Designing a nanobody against p53 and DNA damage-regulated protein 1

The target is p53 and DNA damage-regulated protein 1: MDAVVEHLTEVEEAAEDVLTTKQQIVDLDSKRNKNREALNALKTEMADSEKVKVCFGNMFIKFPKSTTREMIEKDQEQLEKEINDLHKELKAKVNHLNEMQGNPELRGYNLSPLSTGEIKAMNSIFKI

The starting nanobody, numbered sequentially like the target: QVQLQESGGGLVQAGGSLRLSCAASGRPLRNFTRGWYRQAPGKERELVATINKDGVTNYADSVRGRFTIARDNAKNTVYLQMNSLNPEDTAVYYCNAERKLLGGLLNIEYWGQGTQVTVSS

Predicted starting complex, target first:
């Protein structure tokens, strides 16, 4: 019984790591979508000769459209790399979670793998 | 390339009405918040009315109930119907179009040249 409780605690920690990584991806994807919207607006709603007001702290500075586009495109490249890296981390963390649920010690108890939400619910019951 | 052109200003007696128009050229502005501002001599430019892309309006307290803003996206035009005018409404009226992006970190905005409204007593 103590070994089962300890294992479920370790599984719960792995499940939390998965959820944290998923949330990081959601947050970065929201930023990526906002950047895409801004790039589309610059392309379709401004002439190339016009300037856009950009907020720095408590002031606005007019930048050329091309400079503003390049700044956003560079941020998009960084976001794309970060999101791709997080997807790779997520896959590894999901695989790790699945391996922990397939632990040979627990196979003898005839237990089925649990969802992330089920793991959190069980651990709250045991109060580890 | 985008230009805003006001029309409909002029001299009117107190209690009268005027309708201002602001036609945009160059590109459609259907995704912009459209607005009217005014500046009386010796005063700062102040908001009069706005209408966003969804048709939600906002009015300064001094004009609420007397002025009505409307937009016609097919004509790329915004209107300001001004009723029950009084001498305090005398100002240069400017139309404006504004699109905020990235939570307000970027602002695309256009201004018209202004049209004079004079309300005589």
């Amino acid at each position: 019984m103590d070994a089962v409780v300890e294992h479920l605690t370790e599984v719960e920690e792995a499940a939390e790591d998965v959820l944290t990584t998923k949330q990081q991806i959601v947050d970065l994807d929201s930023k990526r979508n906002k950047n895409r919207e801004a790039l589309n607006a610059l392309k379709t709603e401004m002439a190339d000769s016009e300037k856009v007001k950009v907020c720095f702290g408590n002031m606005f500075i007019k930048f050329p459209k091309s400079t503003t586009r390049e700044m956003i495109e560079k941020d998009q490249e960084q976001l794309e790399k970060e999101i791709n890296d997080l997807h790779k981390e997520l896959k590894a963390k999901v695989n790790h979670l699945n391996e922990m649920q397939g632990n040979p010690e627990l196979r003898g108890y005839n237990l089925s793998p649990l969802s992330t939400g089920e793991i959190k619910a069980m651990n709250s019951i045991f109060k580890i | 390339q985008v230009q805003l052109q006001e029309s409909g200003g002029g001299l009117v007696q107190a209690g009268g009405s005027l309708r201002l128009s602001c036609a945009a050229s160059g590109r459609p502005l259907r995704n912009f918040t459209r607005g009217w501002y005014r500046q009386a001599p010796g005063k700062e430019r102040e908001l009069v009315a706005t209408i966003n892309k969804d048709g939600v309006t906002n009015y300064a307290d001094s004009v609420r109930g007397r002025f009505t803003i409307a937009r016609d996206n097919a004509k790329n035009t915004v209107y300001l119907q001004m009723n029950s005018l009084n001498p305090e409404d005398t100002a240069v009226y400017y139309c404006n179009a504004e699109r905020k992006l990235l939570g307000g970190l970027l602002n695309i905005e256009y201004w018209g040249q202004g049209t004079q409204v004079t309300v005589s007593s």

All structures and changes in binding below come from computation, not experiment.

1. The first mutant changes the binder's Arg99 to Tyr and Leu106 to Glu, and it comes out behind its parent, the starting design, in the prediction. In the parent, Arg99 in CDR3 forms salt bridges with the target's Glu37 and Glu45, while Leu106 rests against target Val54 and Thr68. The mutant has no reliable pose. Removing a complementary charge and putting a carboxylate on a largely nonpolar patch could each be costly.

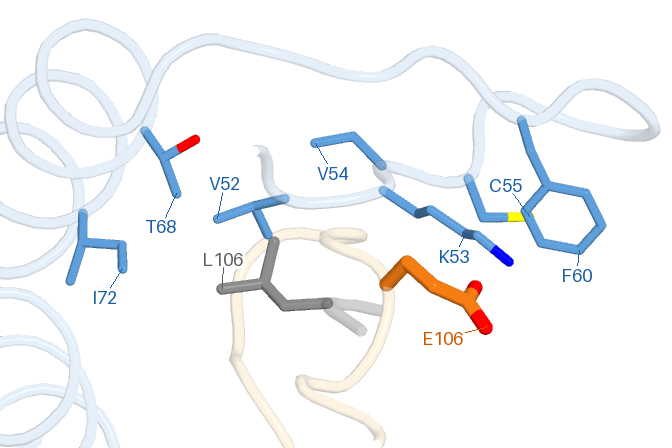
Leu106 to Glu near target Val54 and Thr68, with the old side chain gray, the new one orange and target residues blue. Each close-up shows one of several predicted models, with close polar atoms joined by dashes; some don't hold up in repeat predictions, and the text doesn't count them.

2. Asn107 to Asp leaves the prediction about level. Both residues make a backbone-to-backbone hydrogen bond with Lys53, in a target strand, and Asp adds a salt bridge to that lysine. An exposed ion pair often barely repays the cost of shedding water, which may apply here. The parent stays.

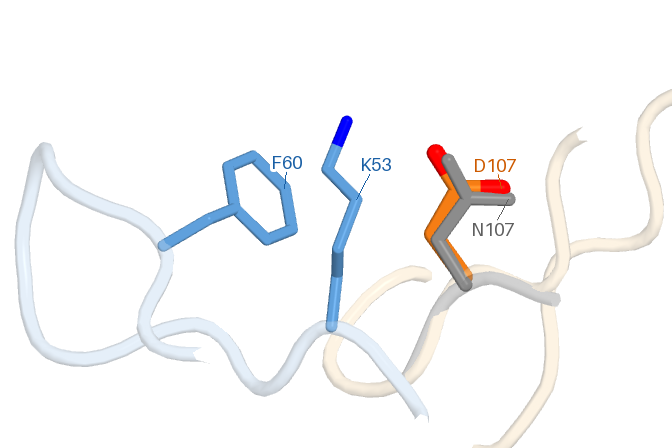
Asn107 to Asp beside target Lys53 and Phe60.

3. With Leu105 to Tyr, Leu106 to Ile and Ile108 to Met, the prediction is essentially unchanged. Tyr105 keeps the backbone bond and side-chain contact with target Cys55, and Met108 still touches target Met46. Ile106 retains target Thr68 but trades Val54 for Val52 and Ile72, while the binder's Phe32 and Tyr110 lose contacts with target Glu45. These hydrophobic swaps seem tolerated as a set, but are not kept.

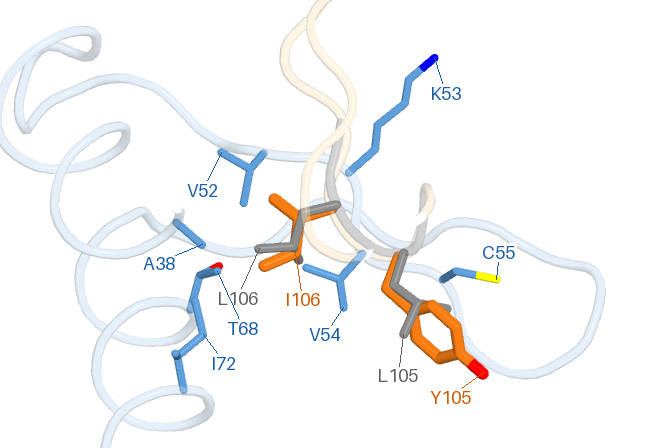
Leu106 to Ile and Leu105 to Tyr near target Val52, Val54, Cys55, Thr68 and Ile72.

4. Arg27 to Lys, Arg99 to Ser and Gly104 to Leu together fall behind in the prediction. The parent's Arg27, in CDR1, hydrogen-bonds to the backbone of target Thr44 and Met46, and Gly104 only grazes target Cys55 and Phe60. Serine cannot replace the salt bridges of Arg99, but the mutant's pose is too uncertain to say which mutation matters.

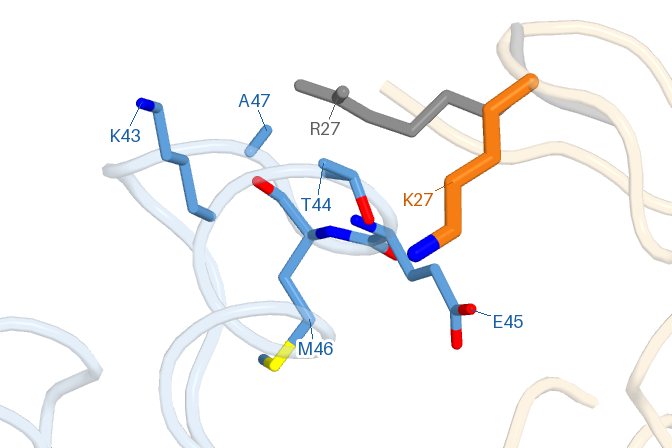
Arg27 to Lys near target Thr44, Glu45 and Met46, with the mutant overlaid on the parent's pose.

5. Asn107 to Leu comes out ahead in the prediction. The backbone bond to target Lys53 survives, and leucine now lies against that residue, although the binder's Tyr110 loses its bond to the backbone of target Glu45. Lysine has a long hydrocarbon stem beneath its charge. Given the Asp result, covering the stem seems more useful from this position than pairing with the tip. This mutant becomes the parent.

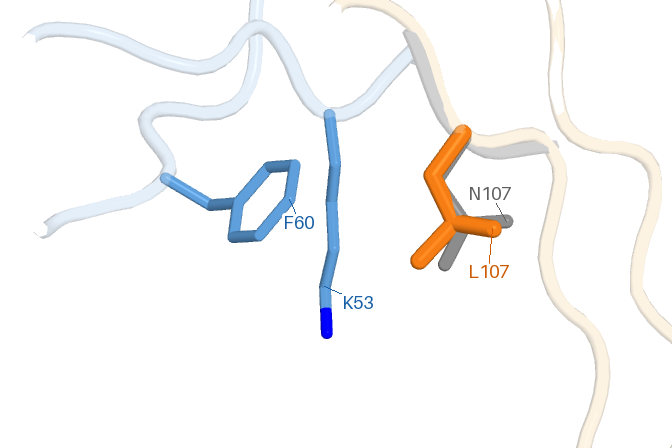
Asn107 to Leu beside target Lys53 and Phe60.

6. The prediction puts Tyr110 to Gly behind the parent. Tyrosine lies against Glu50, in a target loop, and hydrogen-bonds to it, whereas glycine makes no lasting contact. The lost side chain is the likely cause, though a more flexible backbone may contribute. Tyr110 stays.

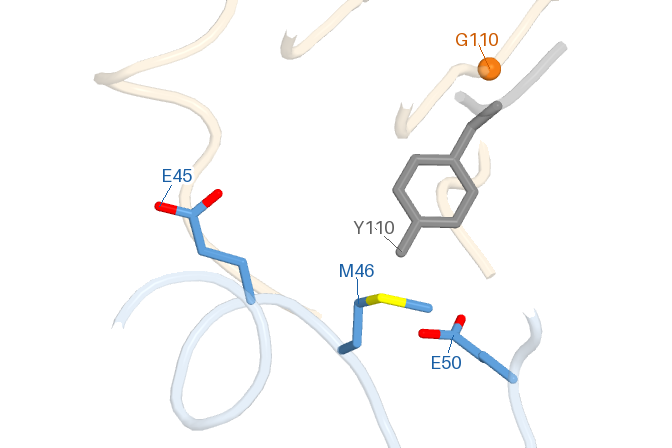
Tyr110 to Gly near target Glu45, Met46 and Glu50.

7. Leu105 to Ile makes no real difference to the prediction and is not kept. The backbone bond to target Cys55 persists, the side-chain contact with it disappears, and the binder's Leu107 gains contact with target Phe60. Position 105 appears to work mainly through its backbone.

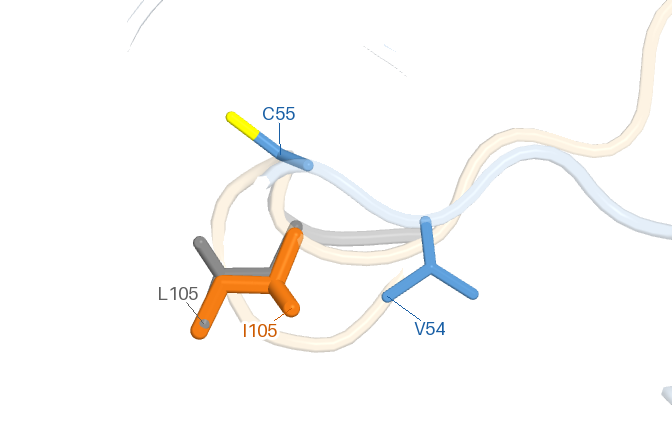
Leu105 to Ile beside target Val54 and Cys55.

8. Combining Arg99 to Gln, Leu102 to Phe and Leu105 to Glu puts the mutant far behind in the prediction. The parent's Leu102 sits against Lys34, Asn35 and Ala38 on a target helix, where a ring might fit poorly. The other mutations remove a positive charge and add a negative one to a binder facing target Glu37 and Glu45. No dependable pose emerges, so these explanations remain guesses.

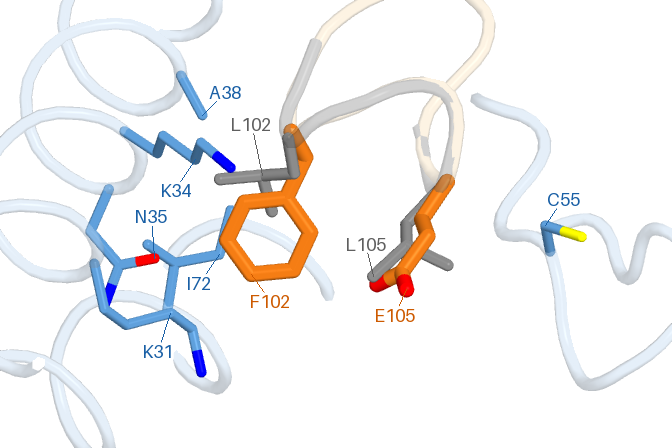
Leu102 to Phe and Leu105 to Glu near target Lys34, Asn35, Ala38 and Cys55.

9. Arg99 to Tyr with Gly104 to Trp comes out behind in the prediction. Trp104 hydrogen-bonds to target Asn35 and reaches Met71, Ile72 and Asp75. However, Tyr99 offers only packing against target Ala41 and Glu45 in place of the salt bridges, and the binder's Leu102 loses target Lys34 and Ala38. The new surface apparently fails to make up for these losses, and the parent stands.

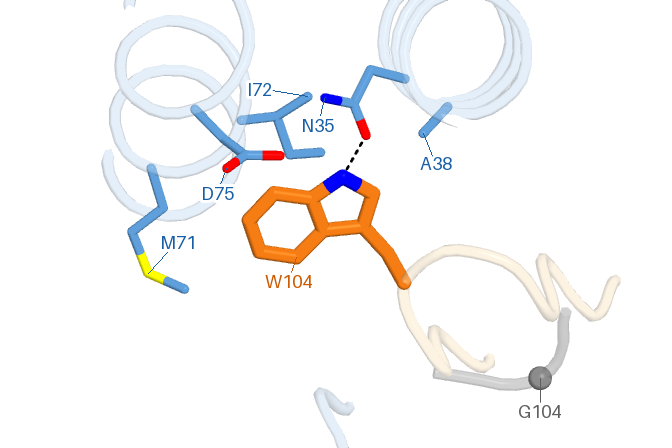
Gly104 to Trp near target Asn35, Met71, Ile72 and Asp75, with the parent overlaid on the mutant's pose.

10. Ile108 to Asn drops far behind in the prediction. Isoleucine nestles against target Met46, and with asparagine the binder cannot be placed with confidence. Because this is a single mutation, it points clearly to position 108. A polar amide probably makes a poor partner for the hydrophobic methionine.

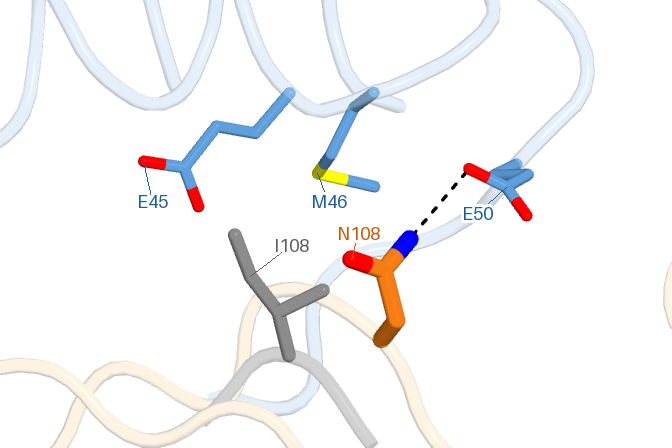
Ile108 to Asn near target Glu45, Met46 and Glu50.

11. Two CDR1 mutations, Arg27 to Asn and Phe32 to His, move the design ahead in the prediction. In this parent, Arg27 touches target Glu45 and bonds to its backbone, whereas Asn27 bonds to the backbone of target Thr44. His32 replaces a nonpolar contact with Glu45 by a hydrogen bond. Elsewhere, Leu107 gains target Phe60, Ile108 gains Ala41, and Tyr110 switches its bond from Glu50 to the Glu45 backbone. The binder's Asn31 loses its bond to Glu45, and Leu105 its side-chain contact with Cys55. Smaller polar residues may suit this helix end, but neither mutation can be credited alone. Both pass into the new parent.

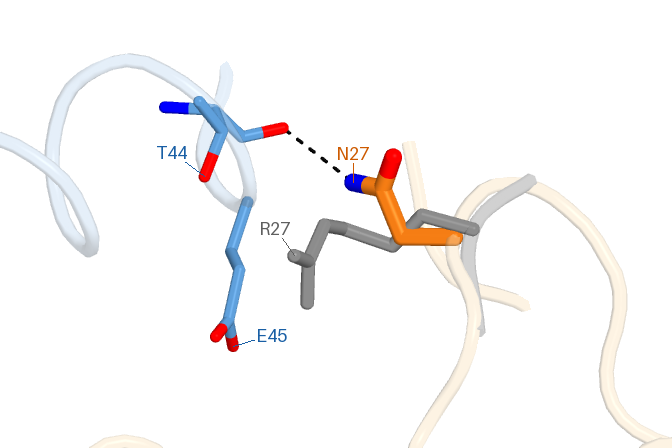
Arg27 to Asn near target Thr44 and Glu45, with the parent overlaid on the mutant's pose.

12. Leu105 to Arg, Leu106 to Phe and Glu109 to Asp come out ahead in the prediction as a group. Arg105 keeps the backbone bond to target Cys55, and Asp109 keeps the salt bridge to target Lys53 while giving up packing against it. Phe106 extends leucine's reach from target Val54 and Thr68 to include Val52 and Ile72. Leu101 gains target Leu42, Ile108 gains Val52, and Tyr110 recovers its bond to Glu50. Meanwhile, His32 loses its bond to target Glu45, and Arg99 and Leu101 lose Glu37. Fuller hydrophobic packing between the target's strand and helix is a plausible reason for the gain, though Phe106 is not tested alone. This mutant becomes the parent.

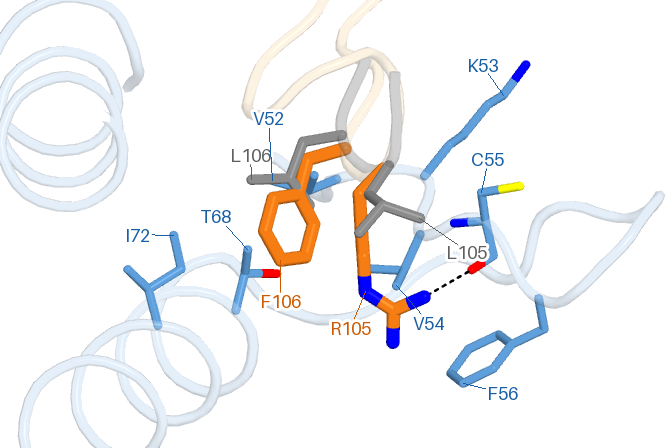
Leu106 to Phe and Leu105 to Arg near target Val52, Val54, Cys55, Thr68 and Ile72.

13. For Ile108 to Val, the prediction hardly moves. Valine touches target Met46 and Val52 just as isoleucine does. Set beside the Asn result, this suggests that hydrophobic character matters more here than exact size. The parent keeps Ile108.

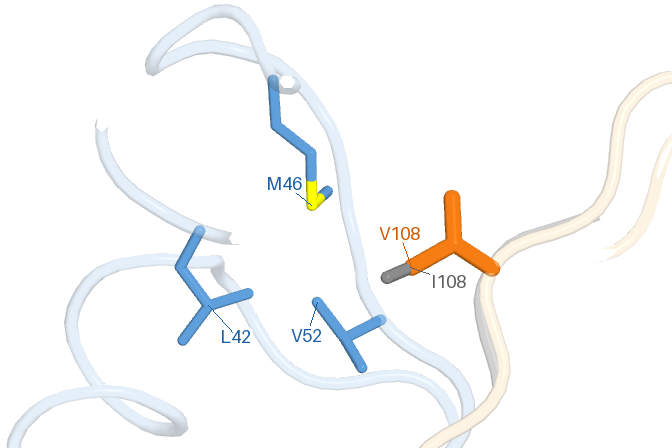
Ile108 to Val near target Leu42, Met46 and Val52.

14. Pairing the binder's Asn52 to Asp with Ile108 to Val also finishes level in the prediction. Position 52, in CDR2, has no persistent target contact in either form, and Val108 again meets target Met46 and Val52. The added charge seems to lie outside the interface. Neither mutation is kept.

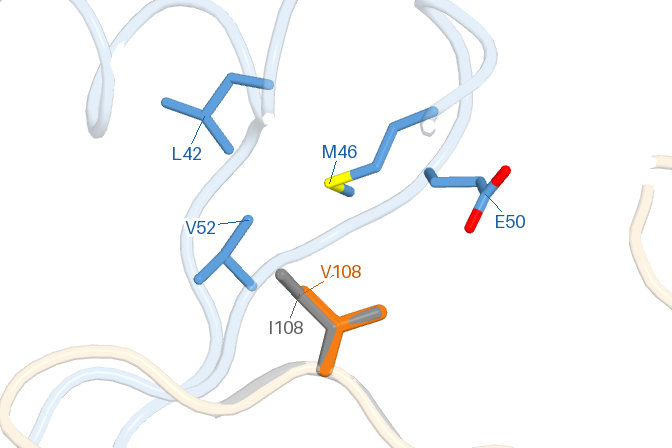
Ile108 to Val near target Leu42, Met46, Glu50 and Val52.

15. A mutant carrying Arg99 to Asn, Phe106 to Ile and Asp109 to Glu lands behind in the prediction. The salt bridge from position 99 to target Glu45 becomes a hydrogen bond, Ile106 misses target Val54, and Glu109 keeps its salt bridge to target Lys53 while adding packing. Leu101 loses target Leu42, Ile108 trades Val52 for Ala41, and Tyr110 loses its bond to Glu50. Asn27 and His32 gain hydrogen bonds to the target, but these seem not to offset the lost charge pair and thinner packing. The parent stays.

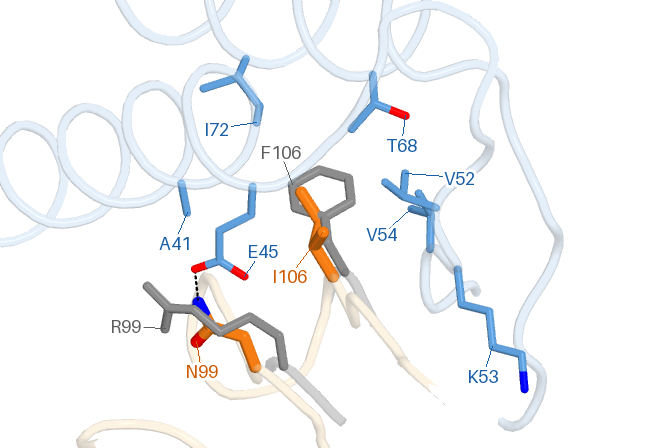
Phe106 to Ile and Arg99 to Asn near target Glu45, Val52, Val54, Thr68 and Ile72.

16. Asn31 to Arg is neither ahead nor behind in the prediction, and is not kept. Asn31, which in this parent again hydrogen-bonds to target Glu45, gives way to an arginine that merely brushes it. A nearby opposite charge does not guarantee a salt bridge.

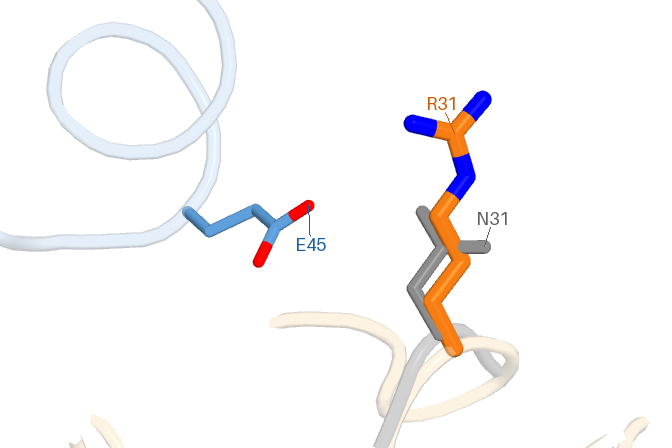
Asn31 to Arg beside target Glu45.

The best design is mutant 12, which carries Arg27 to Asn, Phe32 to His, Leu105 to Arg, Leu106 to Phe, Asn107 to Leu and Glu109 to Asp. It comes out far ahead of the starting design in the prediction, with moderate confidence in the modelled interface.

Its sequence is: QVQLQESGGGLVQAGGSLRLSCAASGNPLRNHTRGWYRQAPGKERELVATINKDGVTNYADSVRGRFTIARDNAKNTVYLQMNSLNPEDTAVYYCNAERKLLGGRFLIDYWGQGTQVTVSS

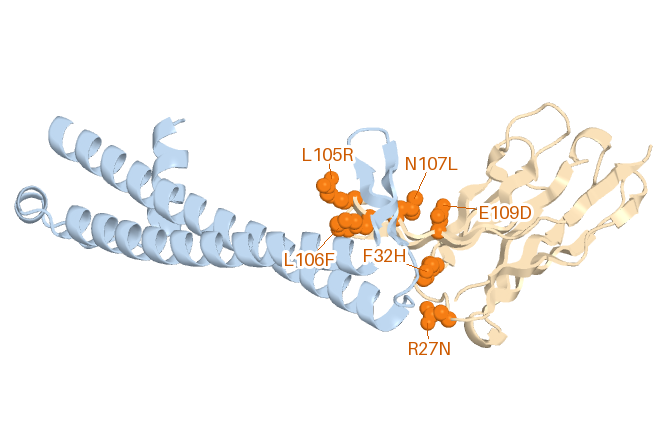
The final complex, with the target pale blue, the binder pale orange and side chains that differ from the start as orange spheres.

Against this target, the predictions favor a CDR3 that pairs with the target's strand, through backbone bonds from binder positions 105 and 107 to Cys55 and Lys53, and surrounds that pairing with hydrophobic side chains. Position 107 does best with leucine against target Lys53 and Phe60, and position 108 needs a nonpolar residue against Met46 and Val52. In the best design, Phe106 covers target Val52, Val54, Thr68 and Ile72, while Leu101 and Leu102 cover the helix around Ala38. Position 105 accepts varied side chains.

Among polar contacts, the predictions favor keeping Arg99 opposite target Glu45, Tyr110 against Glu50 and an acidic residue at 109 for Lys53, with small polar CDR1 residues near Thr44 and Glu45. They argue most directly against Asn at 108 and Gly at 110. Replacing Arg99, placing Glu at 105 or 106, and enlarging Gly104 or Leu102 also look unfavorable, although these mutations appear only in combinations.